# A nanobody against a DUF4399 domain-containing protein

The surface this nanobody covers on its target, a DUF4399 domain-containing protein, is built mostly from loops, with a few strand residues alongside. It mixes small residues and prolines with aromatic, polar and charged side chains.

Target sequence: MLSNLRNTLLKCTAAVLLCTTYGQAIALEPSKAATNAEVFFIEPKNGAEITGPVTIKFGIKNMTVIPAGVQHPYSGHHHLLIDVDKLPDLKSPIPADANHRHFGKGQTEATLELEPGEHTLQLLLGDHFHIPHDKPVLSEKITITVKAKPAAAAK

Starting nanobody: QVQLQESGGGLVQPGSSLRLSCAASGFDFKFYNMAWVRQAPGKGPEWVSSIDGDDGLAWYATSVKGRFSISRDNPSKTLYLQMNSLRPEDSAVYYCARALTFSGLAGIDYRGQGTQVTVSS

Folding the sequences together gives this model.
Amino acid sequence: MLSNLRNTLLKCTAAVLLCTTYGQAIALEPSKAATNAEVFFIEPKNGAEITGPVTIKFGIKNMTVIPAGVQHPYSGHHHLLIDVDKLPDLKSPIPADANHRHFGKGQTEATLELEPGEHTLQLLLGDHFHIPHDKPVLSEKITITVKAKPAAAAK
Amino acid sequence: QVQLQESGGGLVQPGSSLRLSCAASGFDFKFYNMAWVRQAPGKGPEWVSSIDGDDGLAWYATSVKGRFSISRDNPSKTLYLQMNSLRPEDSAVYYCARALTFSGLAGIDYRGQGTQVTVSS
């Protein structure tokens, strides 16, 4: 039964533009995370008080950082969630906006200008299509306090 | 305020090229994906192409793939659409759009007022 359904689907998807797969419950396979995959903040630490720009250093274990658009086993690139209370849908591409930033060139650190006040930060690894892995590689959420730079004294 | 202003539309013959531009302001351009959407008279909107703000990865509707090329310049906050080998069915109002996703109409939260492209023999 399952093999017949897969064969029918393959014929439809390979041969005919107008062949639809509606009514079939075949999900795209998520990218796989390695056993004990981790992402974490090297900097800043939870509870940090930072004056001026925030330097963030991304840590990773048991996964490889590569650029977006390049498919490779057990690989991805960093997405940074800023002041996000509820995680995005982990089976869809991670949003791209001021609160969901990504580092699709394979960057492992960044410097941000954040408004003064409390901010939460959390890392989430995305695959070549910006989709989280089968076991999401997600950091703990940290809270930092950003203080405004004092006005520079005239010299 | 998010502002998107398209330009570069016009009346051209089939087989011609046009380059659309979109000036963006009121948001941090580089953190957002951008898209082109078109709408012909009496038809629903059609997603044409999207481009990632960070890595520059681009996606195209099958109807334009190989003929259209999307690009962006983050320092100048400008989005472009190079349209080659234009056909009468490409005639539409073309909208610059800000996107929270990577393809399709879902996740578009702002669009401009549009620029008319007419391809007529």
């Amino acid at each position: 039964m399952l093999s017949n359904l897969r064969n029918t689907l393959l014929k439809c998807t390979a041969a005919v533009l107008l062949c639809t797969t509606y009514g079939q419950a075949i999900a795209l396979e998520p990218s796989k995370a390695a056993t004990n995959a981790e992402v974490f903040f090297i900097e800043p630490k939870n509870g940090a008080e930072i004056t001026g720009p925030v330097t963030i250093k991304f840590g990773i274990k048991n996964m490889t950082v590569i650029p977006a658009g390049v498919q490779h086993p057990y690989s991805g690139h960093h997405h940074l969630l800023i002041d996000v209370d509820k995680l995005p849908d982990l089976k869809s591409p991670i949003p791209a906006d001021a609160n969901h930033r990504h580092f699709g060139k394979g960057q492992t650190e960044a410097t941000l200008e954040l408004e003064p006040g409390e901010h939460t930060l959390q890392l989430l690894l995305g695959d070549h299509f910006h989709i989280p892995h089968d076991k999401p590689v997600l950091s703990e959420k940290i809270t930092i306090t950003v203080k405004a730079k004092p006005a520079a004294a005239a010299k | 305020q998010v502002q998107l202003q398209e330009s570069g539309g016009g009346l051209v013959q089939p087989g011609s090229s046009l380059r659309l531009s979109c000036a963006a302001s009121g948001f941090d351009f580089k953190f957002y994906n951008m898209a082109w959407v078109r709408q012909a008279p009496g038809k629903g909107p059609e997603w044409v192409s999207s481009i990632d703000g960070d890595d520059g990865l681009a996606w195209y509707a099958t109807s334009v793939k190989g003929r259209f090329s999307i690009s962006r310049d983050n320092p100048s906050k400008t989005l472009y659409l190079q349209m080659n080998s234009l056909r009468p069915e490409d005639s539409a109002v073309y909208y610059c759009a800000r996107a929270l996703t990577f393809s399709g109409l879902a996740g578009i939260d702002y669009r401009g007022q549009g620029t008319q492209v007419t391809v007529s023999s």

Nothing here was measured: both the structures and the effects on binding are computational predictions. Numbering runs sequentially along each chain, without an antibody scheme, and residues belong to the nanobody unless marked as the target's. Each mutant is made from, and compared with, the best design so far.

## Around the three binding loops

F31Y adds a hydroxyl to a CDR1 phenylalanine whose partners are unknown, because the starting design cannot be placed reliably on the target. The swap is predicted to be tolerated, with no real gain. The placement remains uncertain, and we keep the starting design.

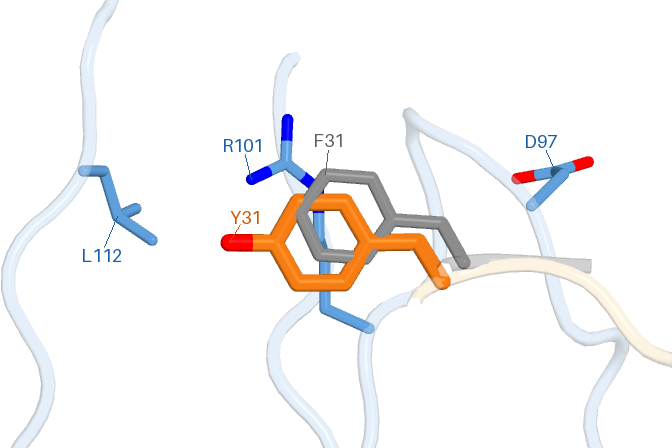
F31Y is shown with target D97, R101 and L112, with the old side chain gray, the new one orange and the target's residues blue. Here and below, any dashes link polar atoms that lie close in one sampled model; the text counts only contacts that most of the models share.

D54G removes the side chain of a CDR2 aspartate, also without assigned contacts. This is predicted to impair binding. Losing the carboxylate or loosening the loop could be responsible, but there is no dependable structure to check.

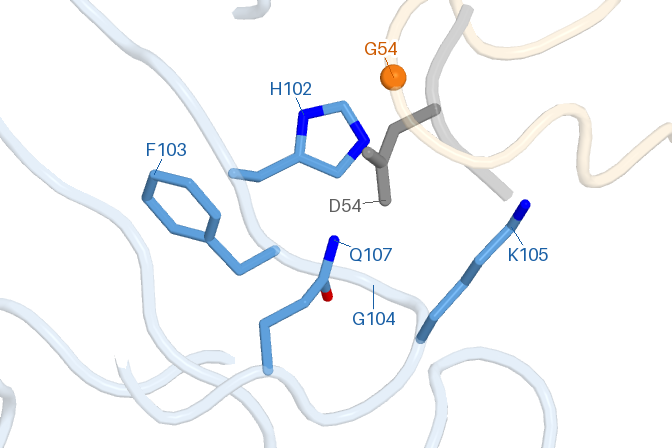
D54G is shown beside target H102, F103, G104, K105 and Q107.

D54F replaces the same aspartate with a large hydrophobic ring. The swap is predicted to be damaging. Its contacts are unresolved, though the two results together suggest that something about aspartate itself is useful here.

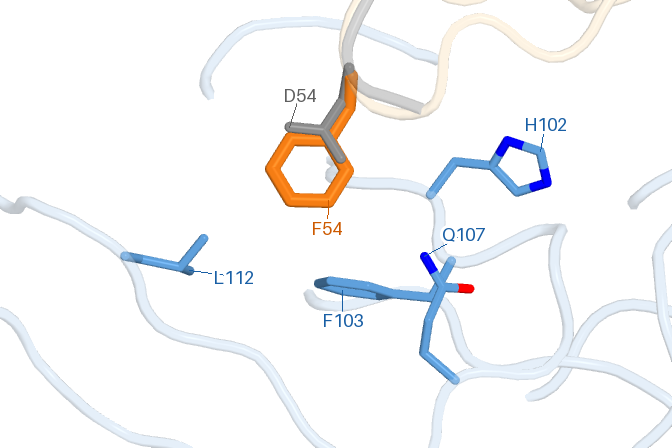
D54F appears with target H102, F103, Q107 and L112, with the old binder laid onto the new pose.

Back in CDR1, F31K trades the ring for a flexible, positively charged chain. Lysine is predicted to impair binding, and the model is too uncertain to say why.

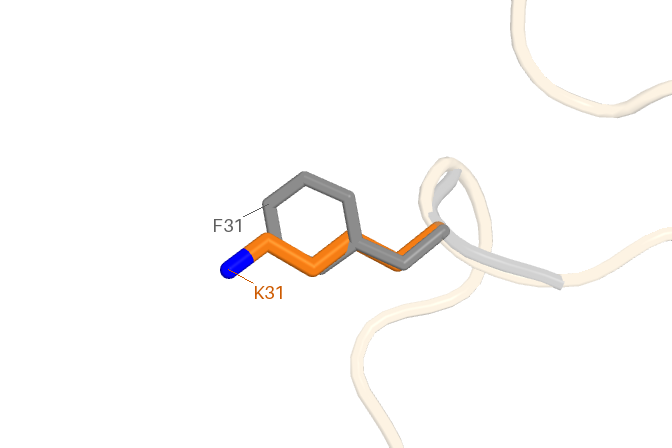
F31K is shown with the old binder laid onto the new pose and no target residue near enough to draw.

F31P replaces that phenylalanine with proline, which restricts the backbone. It is predicted to leave binding about the same, so F31 stays. This mutant does have a credible pose, with P31 against target D97, A98 and R101, but the clearer placement brings no predicted advantage.

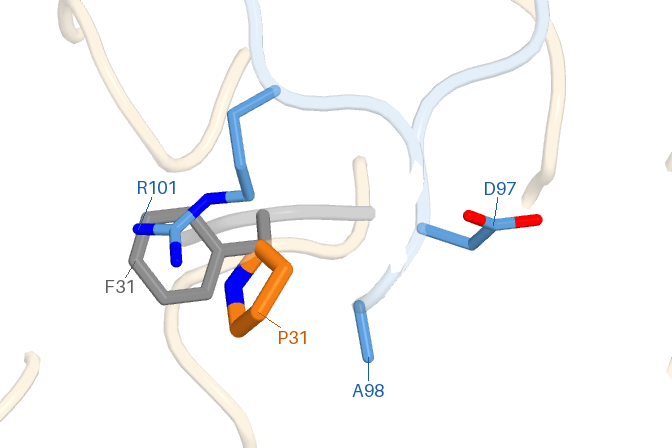
F31P is shown with target D97, A98 and R101.

One mutant combines D52Q and D54L in CDR2 with L100V in CDR3, removing two negative charges and shortening a leucine, all without known partners. Together they are predicted to be damaging. No reliable contacts emerge, and the blame cannot be assigned to any one swap.

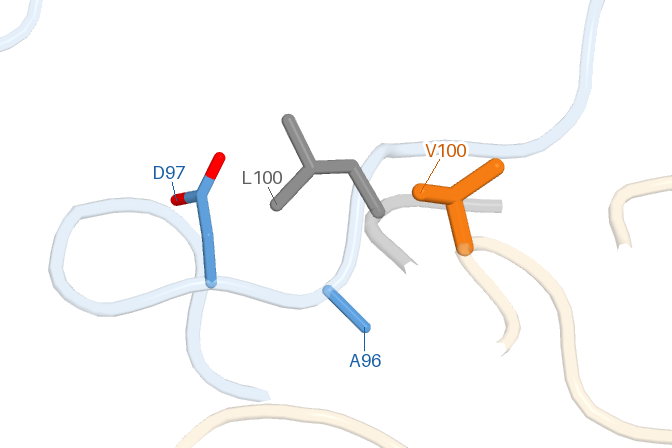
L100V from the combined mutant is shown with target A96 and D97.

F31H puts a smaller, more polar ring in place of the CDR1 phenylalanine. It is predicted to impair binding, with no trustworthy geometry to explain the loss.

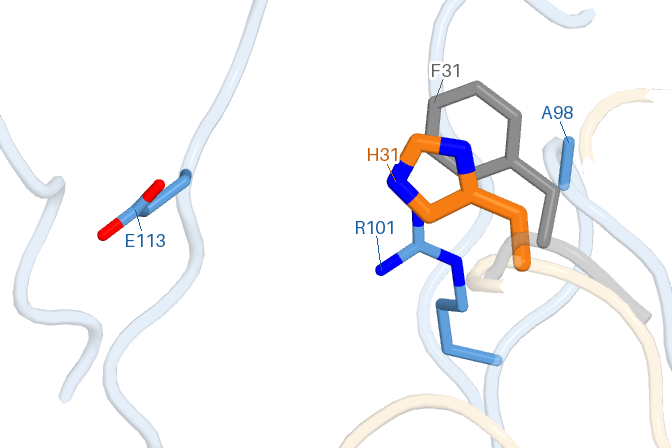
F31H appears with target A98, R101 and E113, with the old binder laid onto the new pose.

In CDR3, F102L exchanges a phenylalanine of undefined contacts for a smaller, branched hydrophobe. This is predicted to improve binding, and the mutant becomes the best design so far. The nanobody now has a well-defined position, with L102 resting on target H130. Leucine may be easier to accommodate in this version of the loop, although we lack a reliable earlier pose for comparison.

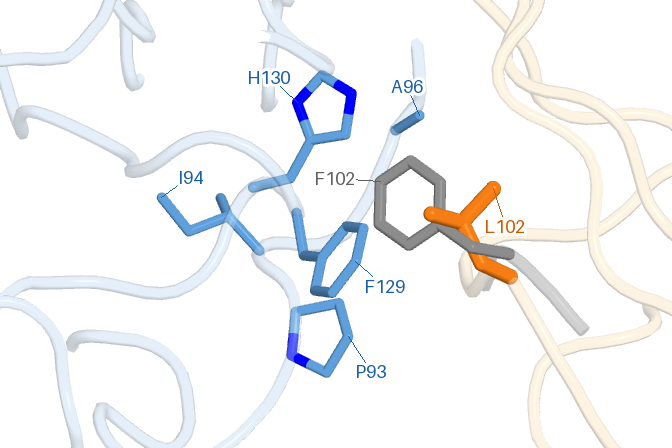
F102L is shown among target P93, I94, A96, F129 and H130.

## CDR2 and the target's histidines

D54E lengthens the acidic side chain by one methylene. In the best design so far, D54 lies against target H102 and hydrogen-bonds to target Q107 and the backbone of target G104. The swap is predicted to be severely damaging, and the complex loses its defined pose. Since the charge is unchanged, reach probably matters: aspartate seems to hold its carboxylate at the distance these partners need. That would also fit the results with glycine and phenylalanine, neither of which offers side-chain hydrogen bonds.

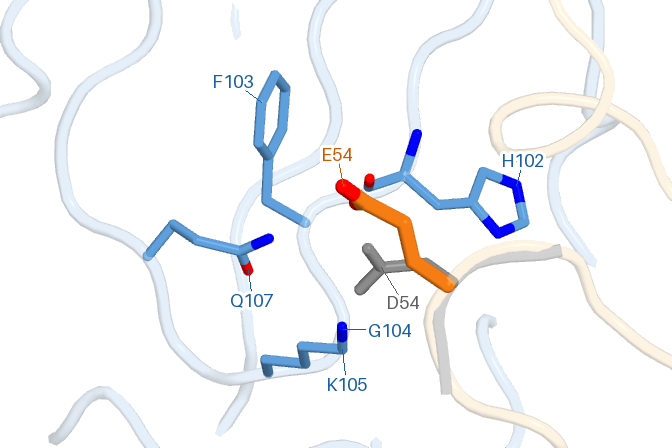
D54E is laid onto the earlier design's pose, beside target H102, F103, G104, K105 and Q107.

D52K reverses the charge of an aspartate that hydrogen-bonds to target H102 and H130. It is predicted to impair binding greatly, and the mutant cannot be placed with confidence. A likely reason is that lysine is much longer and its charged amine cannot accept a hydrogen bond from histidine.

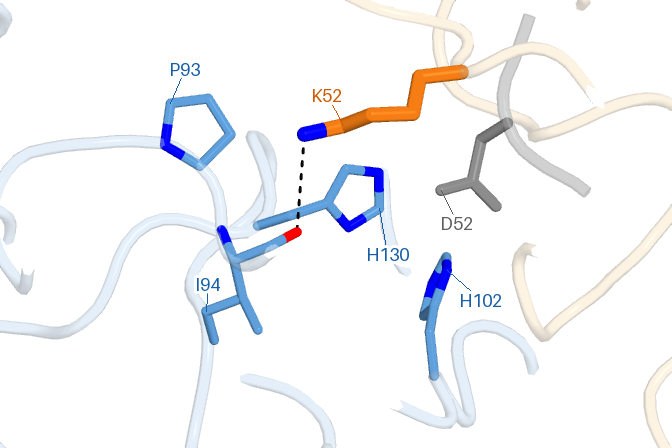
D52K is shown with target P93, I94, H102 and H130.

## CDR1 and CDR3 around target A96

F31W, A99S and L102F come together, the last restoring the original phenylalanine. Beforehand, F31 leans on target R101 and shares a backbone hydrogen bond with target D97, A99 only grazes target A96, and L102 meets target H130. The combination is predicted to improve binding greatly, and all three swaps are carried forward.

W31 now spans target R101, F103 and L112, while S99 still only brushes target A96. F102 contacts target P93, H102 and H130. Elsewhere, D52 gains packing against target H102, and W59 leaves target F129. Broader aromatic packing plausibly contributes, but this mutant cannot divide the credit. Since leucine was preferred at position 102 earlier, the best choice there may depend on the surrounding sequence.

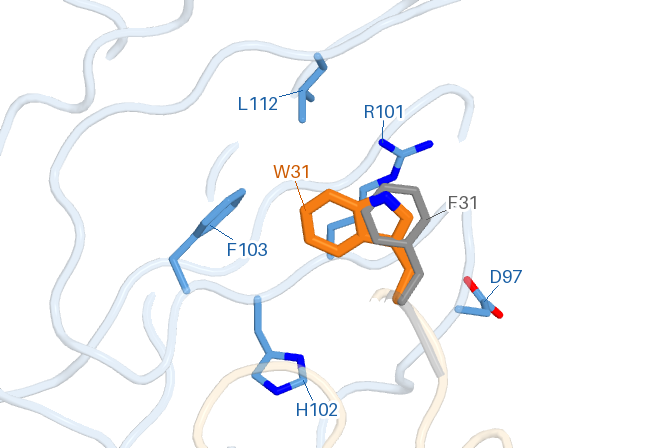
F31W appears with target D97, R101, H102, F103 and L112, with the old binder laid onto the new pose.

L100S puts a small polar residue in place of a leucine whose backbone hydrogen-bonds to that of target A96. Serine is predicted to be strongly advantageous, giving a new best design so far. The backbone bond survives, the pose shifts, and Y32 gives up a hydrogen bond to the backbone of target A98. These contacts do not explain the gain. Perhaps a position that binds through its main chain settles more easily without a bulky side chain.

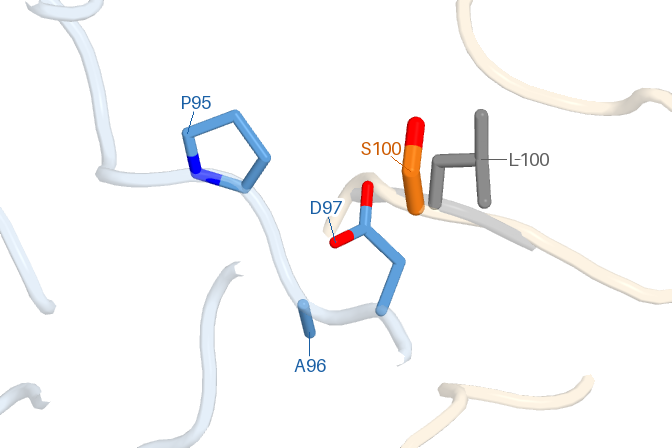
L100S is shown beside target P95, A96 and D97.

N33W greatly enlarges a CDR1 residue that makes only glancing contact with target A96. This swap is predicted to be very damaging. The tryptophan does reach target A96 and H130, and W59 regains target F129, but the nanobody shifts. Packing is lost between Y32 and target A98, D54 and target H102, and F102 and target H130. The indole appears to make room for itself at the expense of all three loops.

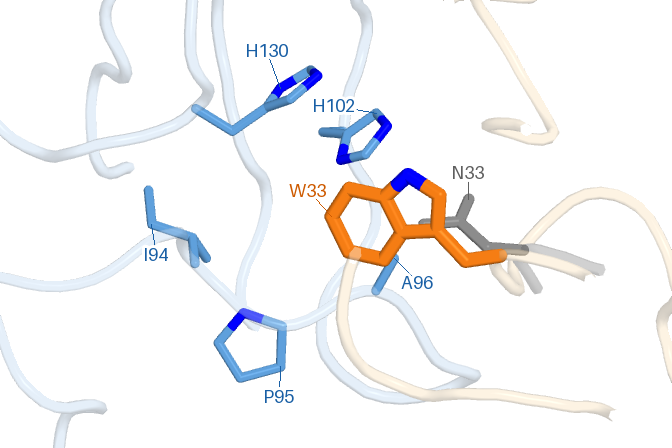
N33W is shown among target I94, P95, A96, H102 and H130.

S99I introduces a branched hydrophobe where serine just skims target A96. Isoleucine is predicted to impair binding severely, and no reliable pose remains. Both alanine and serine allow a defined complex, so this position may have room only for a small residue, however little it touches the target.

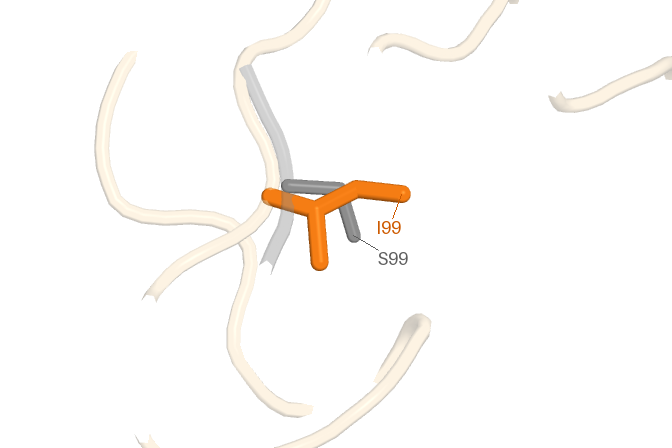
S99I is laid onto the earlier design's pose, with no target residue near enough to draw.

## The packing side chains of CDR1 and CDR2

W31Y shrinks the ring system that covers target R101, F103 and L112, at a residue whose backbone, in the present pose, bonds to that of target D97. The change is predicted to impair binding. Tyrosine keeps the backbone bond, lies against target A98 and R101, and hydrogen-bonds to that arginine. However, it no longer reaches target F103 or L112, and D54 also loses target F103. The new polar contact apparently cannot repay the lost hydrophobic packing.

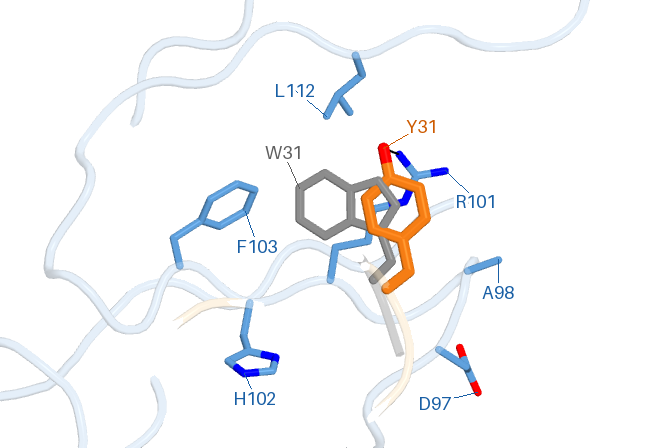
W31Y is shown with target D97, A98, R101, H102, F103 and L112.

L57P alters a CDR2 leucine that sits against target A68. Proline is predicted to be highly damaging. It still touches that alanine, but the pose moves: W59 picks up target H130, while D54 stops packing against target H102 and F103, and D55 against target G104. Proline's constrained backbone and missing amide hydrogen probably distort the loop, passing the cost to its neighbors.

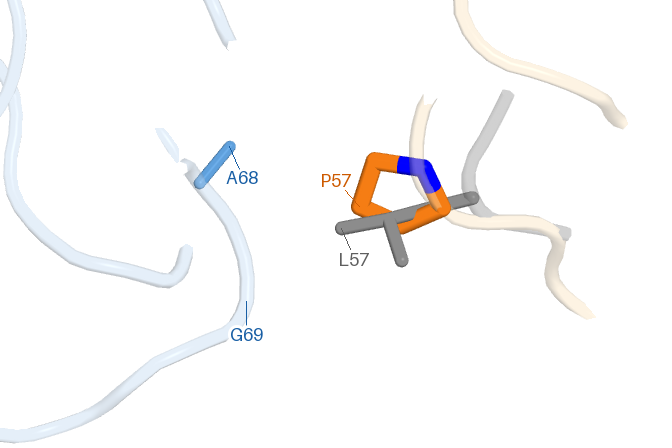
L57P is shown beside target A68 and G69.

W31F returns phenylalanine to the place where tryptophan spans target R101, F103 and L112. The reversal is predicted to impair binding greatly. F31 retains the backbone bond to target D97 and contacts target A98 and R101, but misses target F103 and L112, and D54 again loses target F103. This isolates a contribution from tryptophan, most likely its greater reach. Tyrosine's hydrogen bond to target R101 may explain why it costs less in this setting.

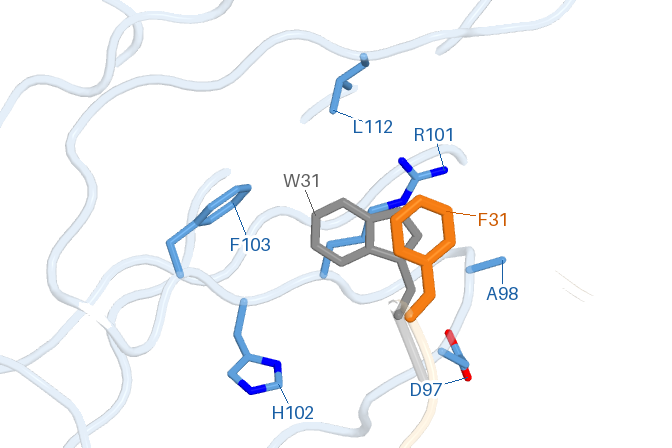
W31F is shown with target D97, A98, R101, H102, F103 and L112.

Y32H substitutes a smaller ring for the tyrosine lying across target D97 and A98. Histidine is predicted to be damaging. It touches the same residues, so the contacts offer no clear explanation, though tyrosine may cover them more fully.

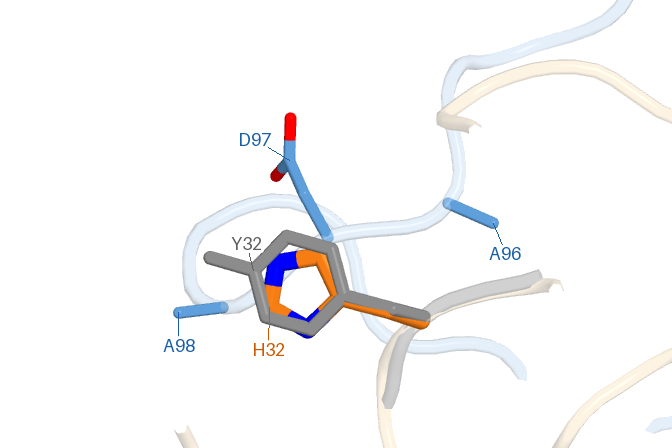
Y32H is shown with target A96, D97 and A98.

## The whole interface

The best design overall carries F31W, A99S and L100S, with position 102 back at phenylalanine. It has a confidently modelled interface and is predicted to bind far better than the starting nanobody.

Final nanobody: QVQLQESGGGLVQPGSSLRLSCAASGFDFKWYNMAWVRQAPGKGPEWVSSIDGDDGLAWYATSVKGRFSISRDNPSKTLYLQMNSLRPEDSAVYYCARSSTFSGLAGIDYRGQGTQVTVSS

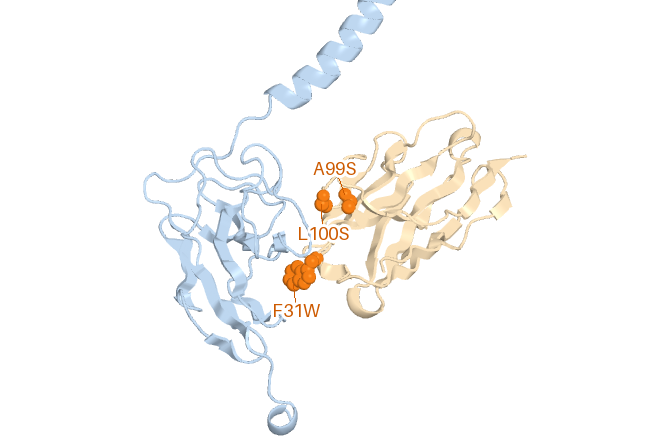
The final complex is shown with the target pale blue, the binder pale orange and the side chains that differ from the start as orange spheres.

In CDR1, the predictions favor tryptophan at 31, broad enough to cover target R101, F103 and L112, and tyrosine at 32 over target D97 and A98. In CDR2, they favor short acidic side chains: D52 bonding to target H102, and D54 to target Q107 and the backbone of target G104. Beside them, D55 meets target G104 and L57 meets target A68.

In CDR3, they favor small residues at 99 and 100, with the backbone of S100 paired to that of target A96. A hydrophobic residue at 102 sits by target H130, and the final phenylalanine also reaches target P93 and H102, although its advantage over leucine is not established. The changes to avoid, by these predictions, are a smaller ring at 31 or 32, bulk at 33 or 99, lysine at 52, proline at 57, and replacing D54, even with glutamate.